A helical minibinder for a Pseudomonas EndoU domain

How does a pair of helices grip a surface built largely from loops? On this EndoU domain-containing protein from the Pseudomonas aeruginosa group, aliphatic side chains, prolines and tryptophans lie among charged groups and exposed backbone. A binder has to cover the nonpolar parts without stranding polar atoms that would otherwise bond to water. All structures and binding outcomes here are computed, not measured.

The target: MGRFGLWVGKGGQAAKATPSADSLINLASNQRTQHILLGDATGGGHLWPGASGKTAFPASWNGDKVMHNVSDLATDPKASWIQLTGKPGAQFTTKGKPVRWAVEGGRDGVNIRVIVEPHGEGIITAY

The 65-residue starting binder: MSRYAMRRALRFLKRRIREAARRGDRQLELLLRIMYETLLRRLRREFPEDEREFMREEAAAEAAA

Co-folded model of the target and the binder:
């Protein structure tokens, strides 16, 4: 019963959907990772349970999983891109700042959004 | 980031660059190439033997294509 119960739970377990830490990637800088997960003076803090007043990624996602899903979505050729700043198609705003885009999609049934600067720092934040 | 994690991320980025190029998504391709070069420079600085091995693997893979 115990071994069978563990095996049956493992059969229904998302073990194959819970990749090992060795397969996880993070394409954000250390500073942007801290902003997204824990927050800083400019905002952020989306690792469950979330900073006050902030949405949070699911409780089942630890920091490595959050950053993996963020990185995977931000680089997904099939994701939706929405331009947030600058004139349509521009690489920089009229003030010379890199244009920002929102990249939107789902991971594990959860909609997430990643803010990117293709001609700047790359991954800026996510929520 | 460990040298193993850096090499995994570099391989992941190469795959995504190829996918973006096939789709003609030039903005995404540019983003990915910038991220790739930045990470490759970091690997060279922190783990030069691993960077050398990675580049050898890439050259072998391109020759086989």
């Amino acid at each position: 019963m115990g071994r069978f119960g563990l095996w049956v739970g493992k059969g229904g377990q998302a073990a194959k959907a819970t990749p090992s830490a060795d397969s996880l990637i993070n394409l954000a800088s250390n500073q942007r990772t801290q902003h997204i997960l824990l927050g800083d003076a400019t905002g952020g803090g989306h690792l469950w349970p979330g900073a006050s007043g902030k949405t949070a990624f699911p409780a089942s996602w630890n920091g490595d999983k959050v950053m993996h899903n963020v990185s995977d979505l931000a680089t997904d050729p099939k994701a939706s891109w929405i331009q947030l700043t600058g004139k349509p198609g521009a690489q920089f705003t009229t003030k010379g700042k890199p244009v920002r885009w929102a990249v939107e999609g789902g991971r594990d049934g959860v909609n997430i959004r990643v803010i990117v600067e293709p001609h700047g720092e790359g991954i800026i934040t996510a929520y | 980031m460990s040298r193993y994690a850096m090499r995994r991320a570099l391989r992941f980025l190469k795959r995504r660059i190829r996918e973006a190029a096939r789709r003609g998504d030039r903005q995404l391709e540019l983003l990915l190439r910038i991220m790739y070069e930045t990470l490759l420079r970091r690997l060279r600085r922190e783990f030069p033997e691993d960077e050398r091995e990675f580049m050898r693997e890439e050259a072998a893979a391109e020759a086989a294509a």

The binder's first helix runs past the target's Ile25, Leu27, Asp72 and Pro77, while its second faces Thr75, Trp81, Trp101 and Pro118. Each step alters the parent, the best design so far, and is compared with it.

We begin with L28E, and predicted affinity decreases sharply. The binder's Leu28, in the second helix, rests against the target's Thr75, Pro77 and Trp81; with glutamate, no reliable bound arrangement emerges. A carboxylate is probably ill suited to these nonpolar surfaces and the nearby backbone oxygens. Leucine stays.

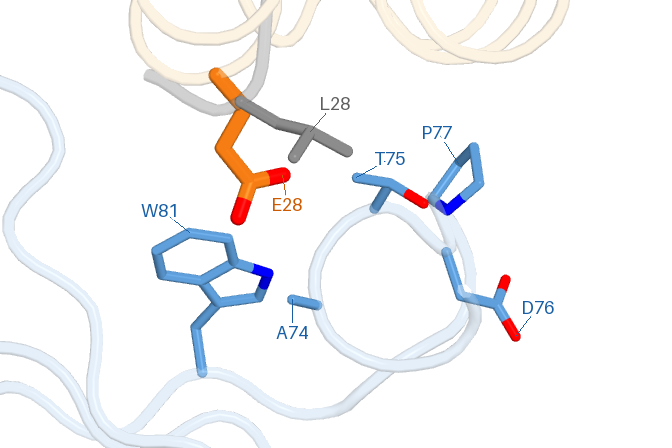
L28E overlaid on the parent's pose near Thr75, Pro77 and Trp81, with the old side chain gray, the new one orange and target residues blue. These views use one predicted model apiece and draw its polar contacts as dashes; the description keeps to bonds found in a majority of the models.

L31K, one turn along, gives a far better predicted binder. Leu31 touches the target's Trp81 and Pro118, and lysine keeps both while reaching Trp101. Its methylenes can lie along an indole with the charged tip free to meet water or a ring face, which may explain the gain. This becomes the parent.

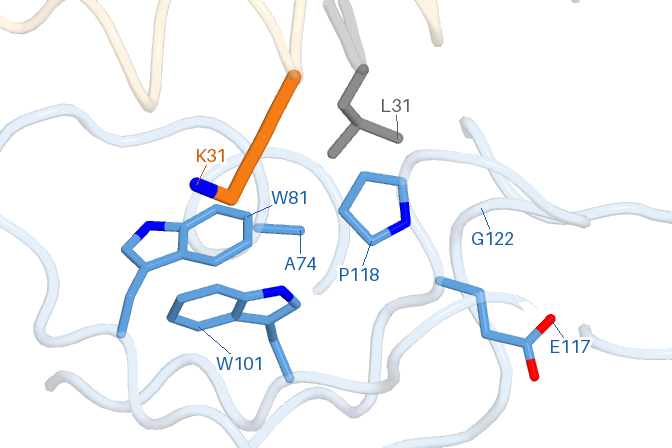
L31K with the target's Trp81, Trp101 and Pro118.

With M35W, also in the second helix, predicted affinity increases. Met35 only grazes the target's Thr75, Val116 and Pro118. Tryptophan settles against them and extends to Leu27, Ala74, Gly122 and Ile123, apparently filling a hydrophobic hollow that methionine leaves partly empty. The binder's Lys31 gives up Pro118, but Ile34 picks it up, and Met1 meets the target's Ala28 and Ser29. Trp35 is carried forward.

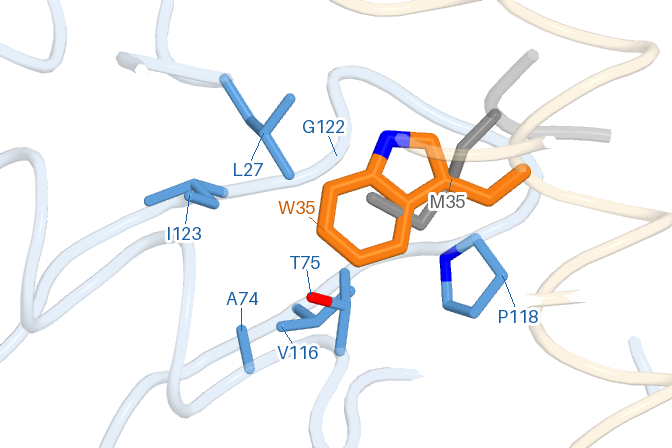
M35W among the target's Leu27, Ala74, Thr75, Val116, Pro118, Gly122 and Ile123.

The next step, F12Q in the first helix, is predicted to bind much worse. Phe12 covers the target's Ile25, Leu27 and Thr75, whereas the glutamine variant cannot be placed with confidence. An amide is presumably a poor substitute for a broad nonpolar ring on this patch, and the parent stands.

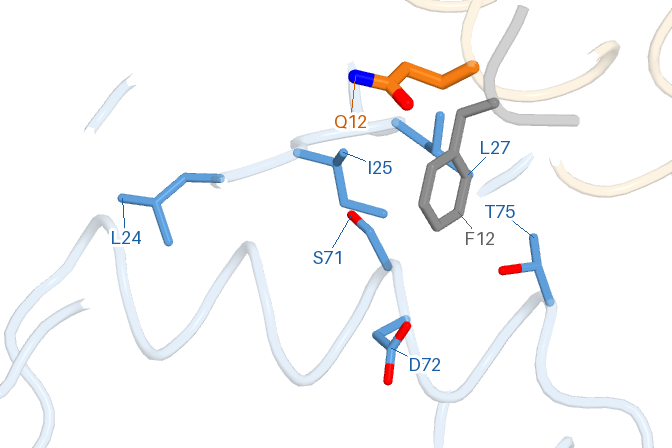
F12Q beside the target's Ile25, Leu27 and Thr75.

L32M yields a much poorer predicted binder and is dropped. Either side chain at this second-helix position contacts the target's Thr75, but with methionine the binder's Trp35 loses Pro118 and Arg8 loses Ile25. Leucine's compact branched shape may seat the helices in a way that a flexible chain does not.

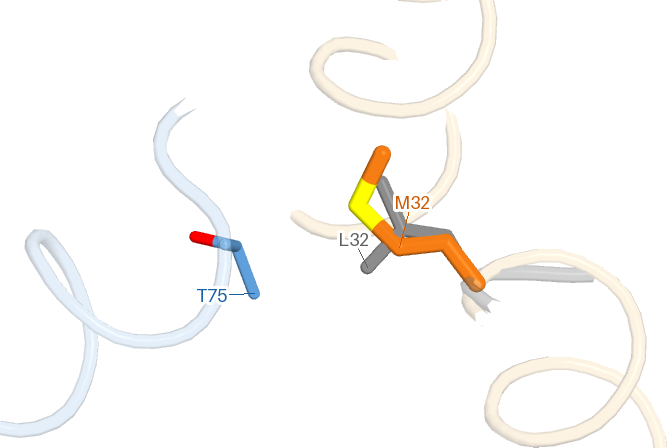
L32M at the target's Thr75, with the old binder laid onto the new pose.

Predicted affinity also falls steeply with R8K, so arginine stays. In the first helix, both side chains hydrogen-bond to the backbone of the target's Leu24 and lie against Ile25. Farther away, the binder's Met1 leaves Ala28 and Ser29, and Thr38 leaves His119. The local contacts do not explain so large a loss.

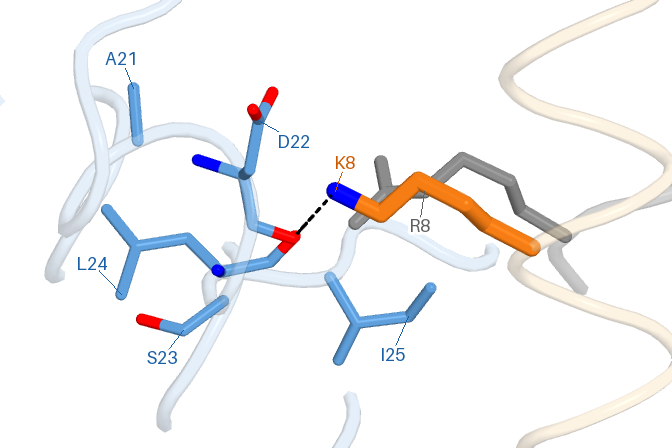
R8K next to the target's Leu24 and Ile25.

Back in the second helix, L32F is predicted to bind far worse. Phenylalanine retains leucine's contact with the target's Thr75 and adds Trp81, yet the binder's Arg8 loses its bond to Leu24, Trp35 loses Pro118 and Thr38 loses His119. The ring may wedge the surfaces apart, costing more than it adds. Leu32 remains.

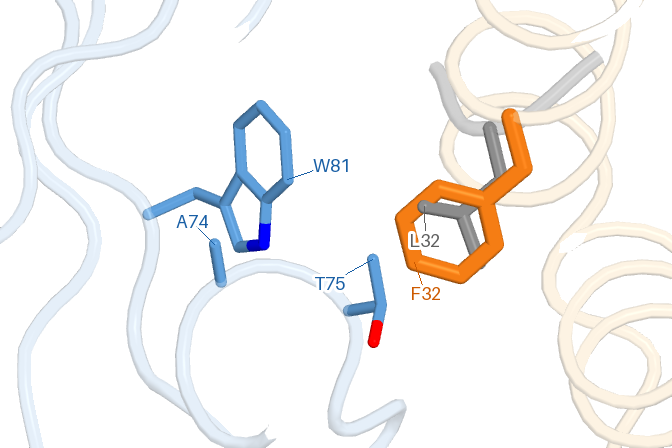
L32F with the target's Ala74, Thr75 and Trp81.

K31S makes a poorer predicted binder. Lys31 spans the target's Trp81 and Trp101, while serine touches Pro118 instead and the whole binder shifts. A new hydrogen bond from the binder's Trp35 to the Pro118 backbone does not make up the difference. Serine seems too short to engage the tryptophans, and lysine is kept.

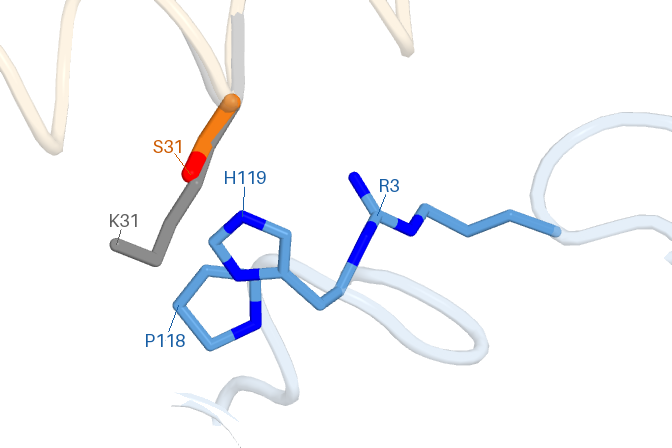
K31S near the target's Pro118 and His119, with the old binder laid onto the new pose.

At the binder's N-terminus, M1A greatly decreases predicted affinity. Met1 lies against the target's Ala28 and Ser29; alanine offers only a backbone hydrogen bond to Asn30, and the binder's Trp35 and Thr38 slip from Pro118 and His119. Methionine may help pin this edge, although a terminal loop is an uncertain basis for any explanation. It stays.

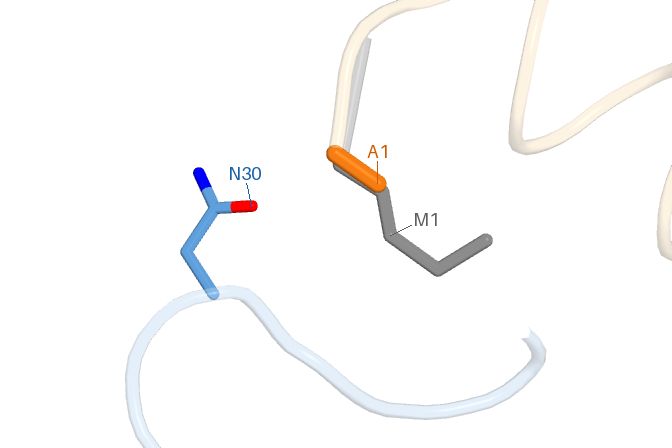
M1A by the target's Asn30, with the old binder laid onto the new pose.

The replacement T38I gives a far poorer predicted binder, and is discarded. Thr38, in the second helix, hydrogen-bonds to the backbone of the target's Pro118 and touches His119. With isoleucine there is no dependable docking. It shares threonine's branching but is larger and has no hydroxyl, so it probably crowds the loop while leaving a carbonyl unpartnered.

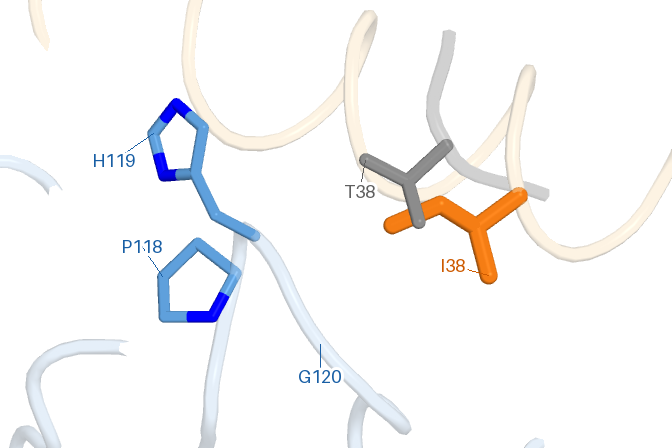
T38I against the target's Pro118, His119 and Gly120.

R23M leaves predicted affinity essentially unchanged. At the end of the binder's first helix, arginine and methionine both lean on the target's Pro77, suggesting that the aliphatic stretch makes this contact and the charge matters little. With nothing gained, the parent keeps Arg23.

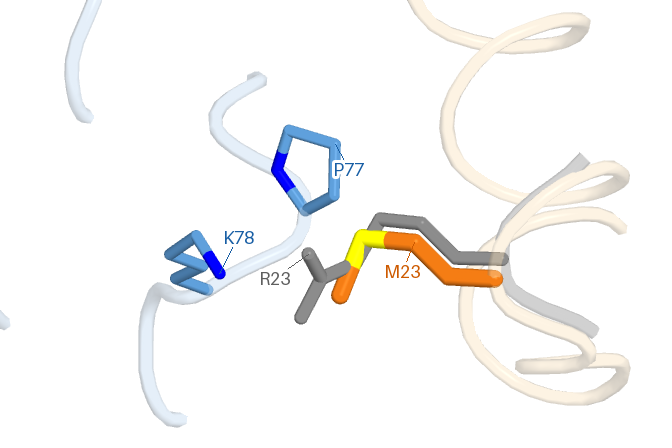
R23M alongside the target's Pro77 and Lys78.

With E19D, a turn earlier, the design is predicted to bind much worse. Glu19 merely brushes the target's Pro77 and aspartate makes no lasting contact, but the binder's Arg16 also loses Pro77, and Trp35 and Thr38 lose Pro118 and His119. Aspartate is a weaker helix former, so the effect may be indirect. Glutamate is retained.

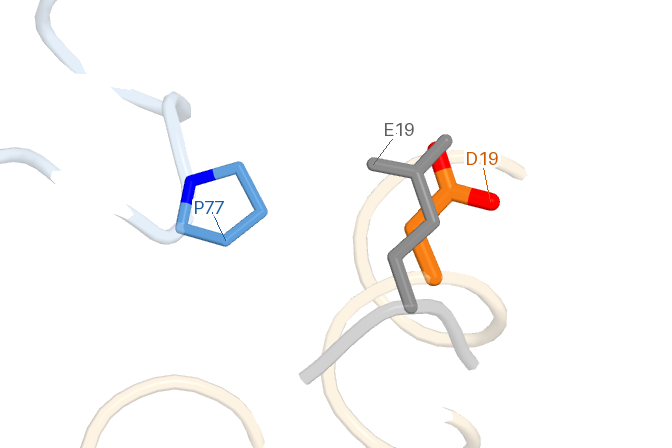
E19D near the target's Pro77.

Predicted affinity decreases with L13I. Leu13, in the first helix, only skims the target's Leu27 and Thr75, and isoleucine actually sits more firmly on Leu27. The contacts thus give no reason for the decline, though beta branching may suit the helix less well. The parent is unchanged.

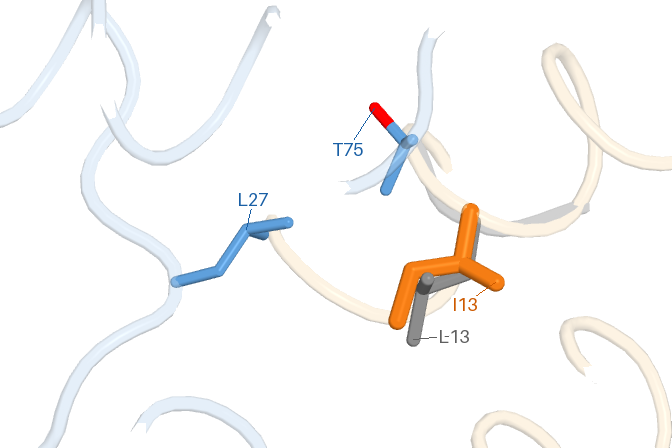
L13I with the target's Leu27 and Thr75.

Together, A9G and I34V are predicted to bind far worse, and neither is kept. In the first helix, Ala9 lightly touches the target's Ile25 and Leu27, and glycine only Leu27. In the second, valine preserves isoleucine's contacts with Pro118 and His119, although the binder's Trp35 and Thr38 lose theirs with that pair. Glycine could loosen its helix and valine could thin the packing, but the effects cannot be separated.

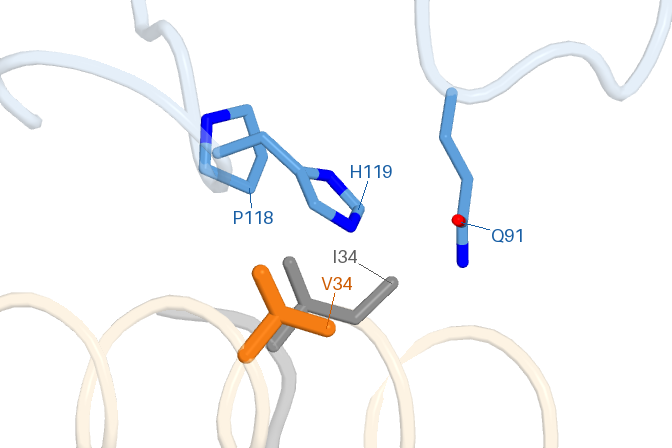
I34V near the target's Gln91, Pro118 and His119.

Combining L28K and L30R in the second helix increases predicted affinity. The binder's Leu28 lies on the target's Pro77 and Trp81; lysine holds on to Trp81 and hydrogen-bonds to the backbone of Pro77 and Ala79. Arg30 just reaches the target's Gln91, where leucine had no consistent partner, and the binder's Ala20 and Arg23 gain Pro77 and Lys78, respectively. An ammonium group can donate to backbone carbonyls, which would fit the opposite result with glutamate at position 28. Still, neither replacement is tested alone, so the credit belongs to the pair, and both enter the parent.

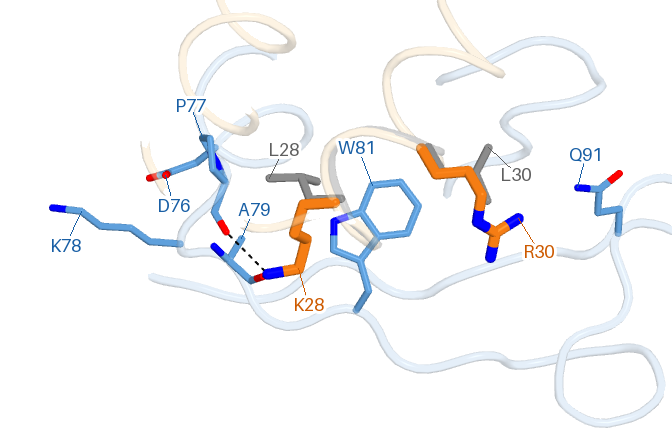
L28K and L30R with the target's Pro77, Ala79, Trp81 and Gln91.

L32S with W35Y produces a much poorer predicted binder. In the parent, Leu32 covers the target's Thr75 and Trp35 fills the hollow between Leu27 and Pro118; the variant finds no convincing position on the target. Both replacements shrink a nonpolar side chain and add a hydroxyl, so either could be responsible. Both are set aside.

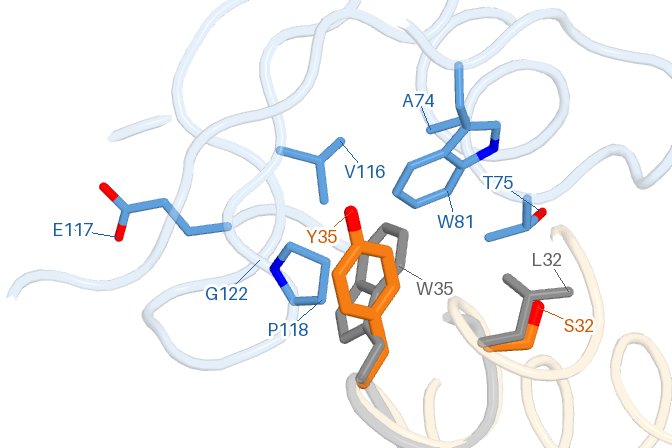
L32S and W35Y overlaid on the parent's pose near the target's Thr75, Val116 and Pro118.

Pairing R8N with K31Q makes little difference to predicted affinity, and the parent stays. Asn8 loses arginine's bond to the target's Leu24 backbone and hardly reaches Ile25. Gln31, like lysine, contacts Trp81 and Trp101, and it adds a hydrogen bond to Trp101. A gain may offset a loss, or both may be neutral. Either way, in this combination neither position needs a positive charge, which leaves the R8K result puzzling.

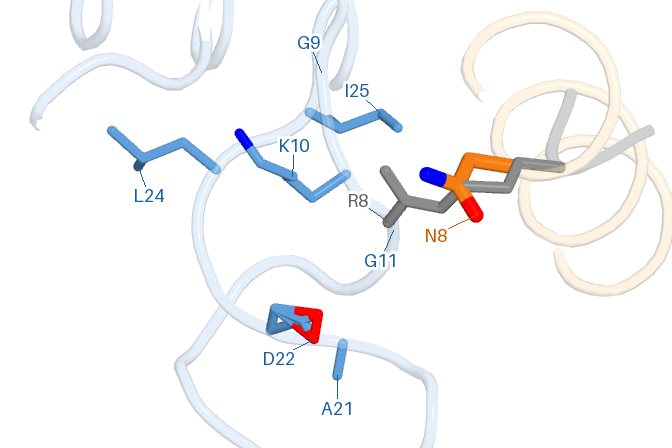
R8N near the target's Asp22, Leu24 and Ile25.

For R16S with I34Q, predicted affinity drops a long way. Arg16, in the first helix, forms a salt bridge with the target's Asp72, hydrogen-bonds to its backbone and to Thr75, and lies along Asp76 and Pro77, despite the like charge of the target's Arg107 nearby. Serine only rests against Thr75. Gln34 hydrogen-bonds to His119 but gives up isoleucine's hold on Pro118. Losing the arginine network is a plausible cause, though this step does not isolate it. Neither replacement is adopted.

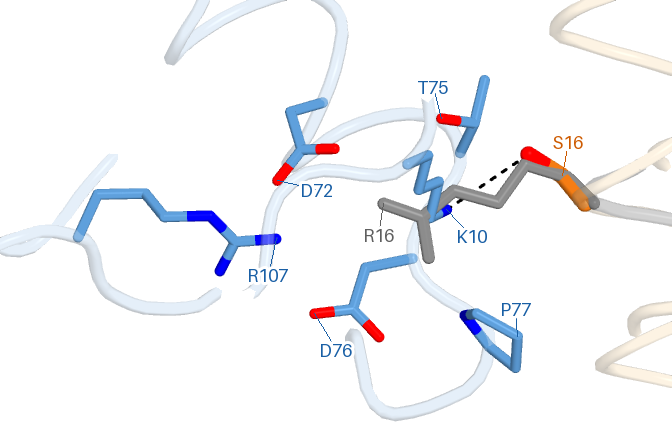
R16S with the target's Asp72, Thr75, Asp76, Pro77 and Arg107.

A20R is predicted to bind far worse and is not kept. The binder's Ala20 sits directly against the target's Pro77, and with arginine the complex is no longer confidently modelled. Where a methyl group already makes contact, there is probably no room for so long a side chain.

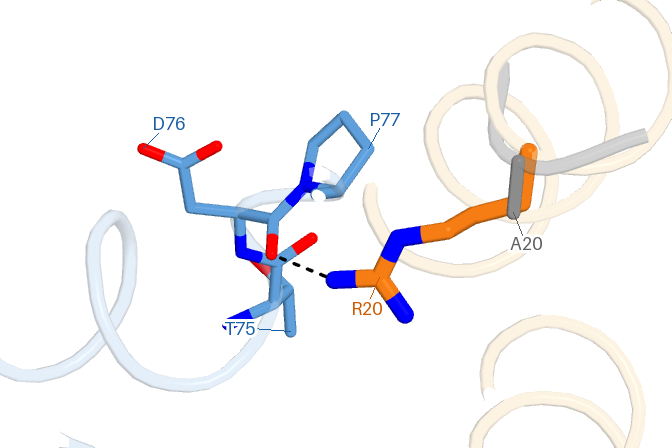
A20R facing the target's Thr75, Asp76 and Pro77.

The best design overall therefore carries L28K, L30R, L31K and M35W. It is predicted to bind far better than the starting design, with a confidently modelled interface.

Its sequence: MSRYAMRRALRFLKRRIREAARRGDRQKERKLRIWYETLLRRLRREFPEDEREFMREEAAAEAAA

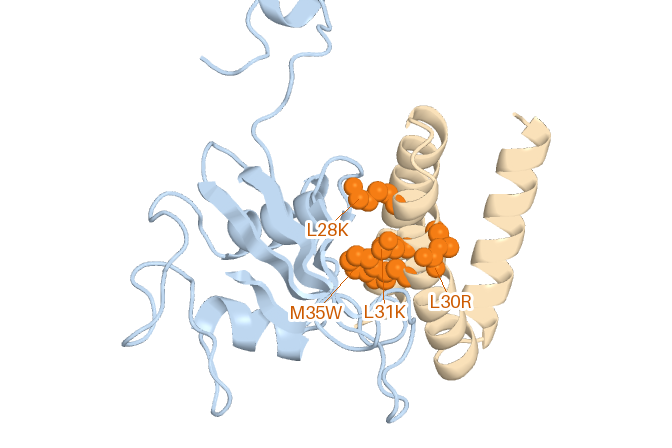
The final complex, with the target pale blue, the binder pale orange and side chains that differ from the start as orange spheres.

For this target, the predictions favor a well-fitted nonpolar center: tryptophan at binder position 35 in the hollow lined by Leu27, Val116, Pro118 and Ile123, phenylalanine at 12 over Ile25 and Leu27, and leucine at 32 against Thr75. Around it they favor long side chains with polar tips. Lysine at 31 reaches the target's Trp81 and Trp101, and glutamine may serve too. Lysine at 28, supported only together with Arg30, bonds to the backbone of the Pro77 loop. Arginine at 16 pairs with Asp72, though its contribution is not isolated either. Close approaches call for small residues: alanine at 20 against Pro77, and threonine at 38 with its hydroxyl toward the Pro118 backbone.

The predictions argue against a carboxylate at binder position 28, a polar replacement at 12, a short side chain at 31 and added bulk at 20, 32 or 38. They also favor keeping Met1, for less certain reasons, while position 23 tolerates methionine. Even conservative changes such as R8K, L13I, E19D and L32M lower predicted affinity, so neither chemical similarity nor an extra local contact is a safe guide without a look at how the whole binder sits.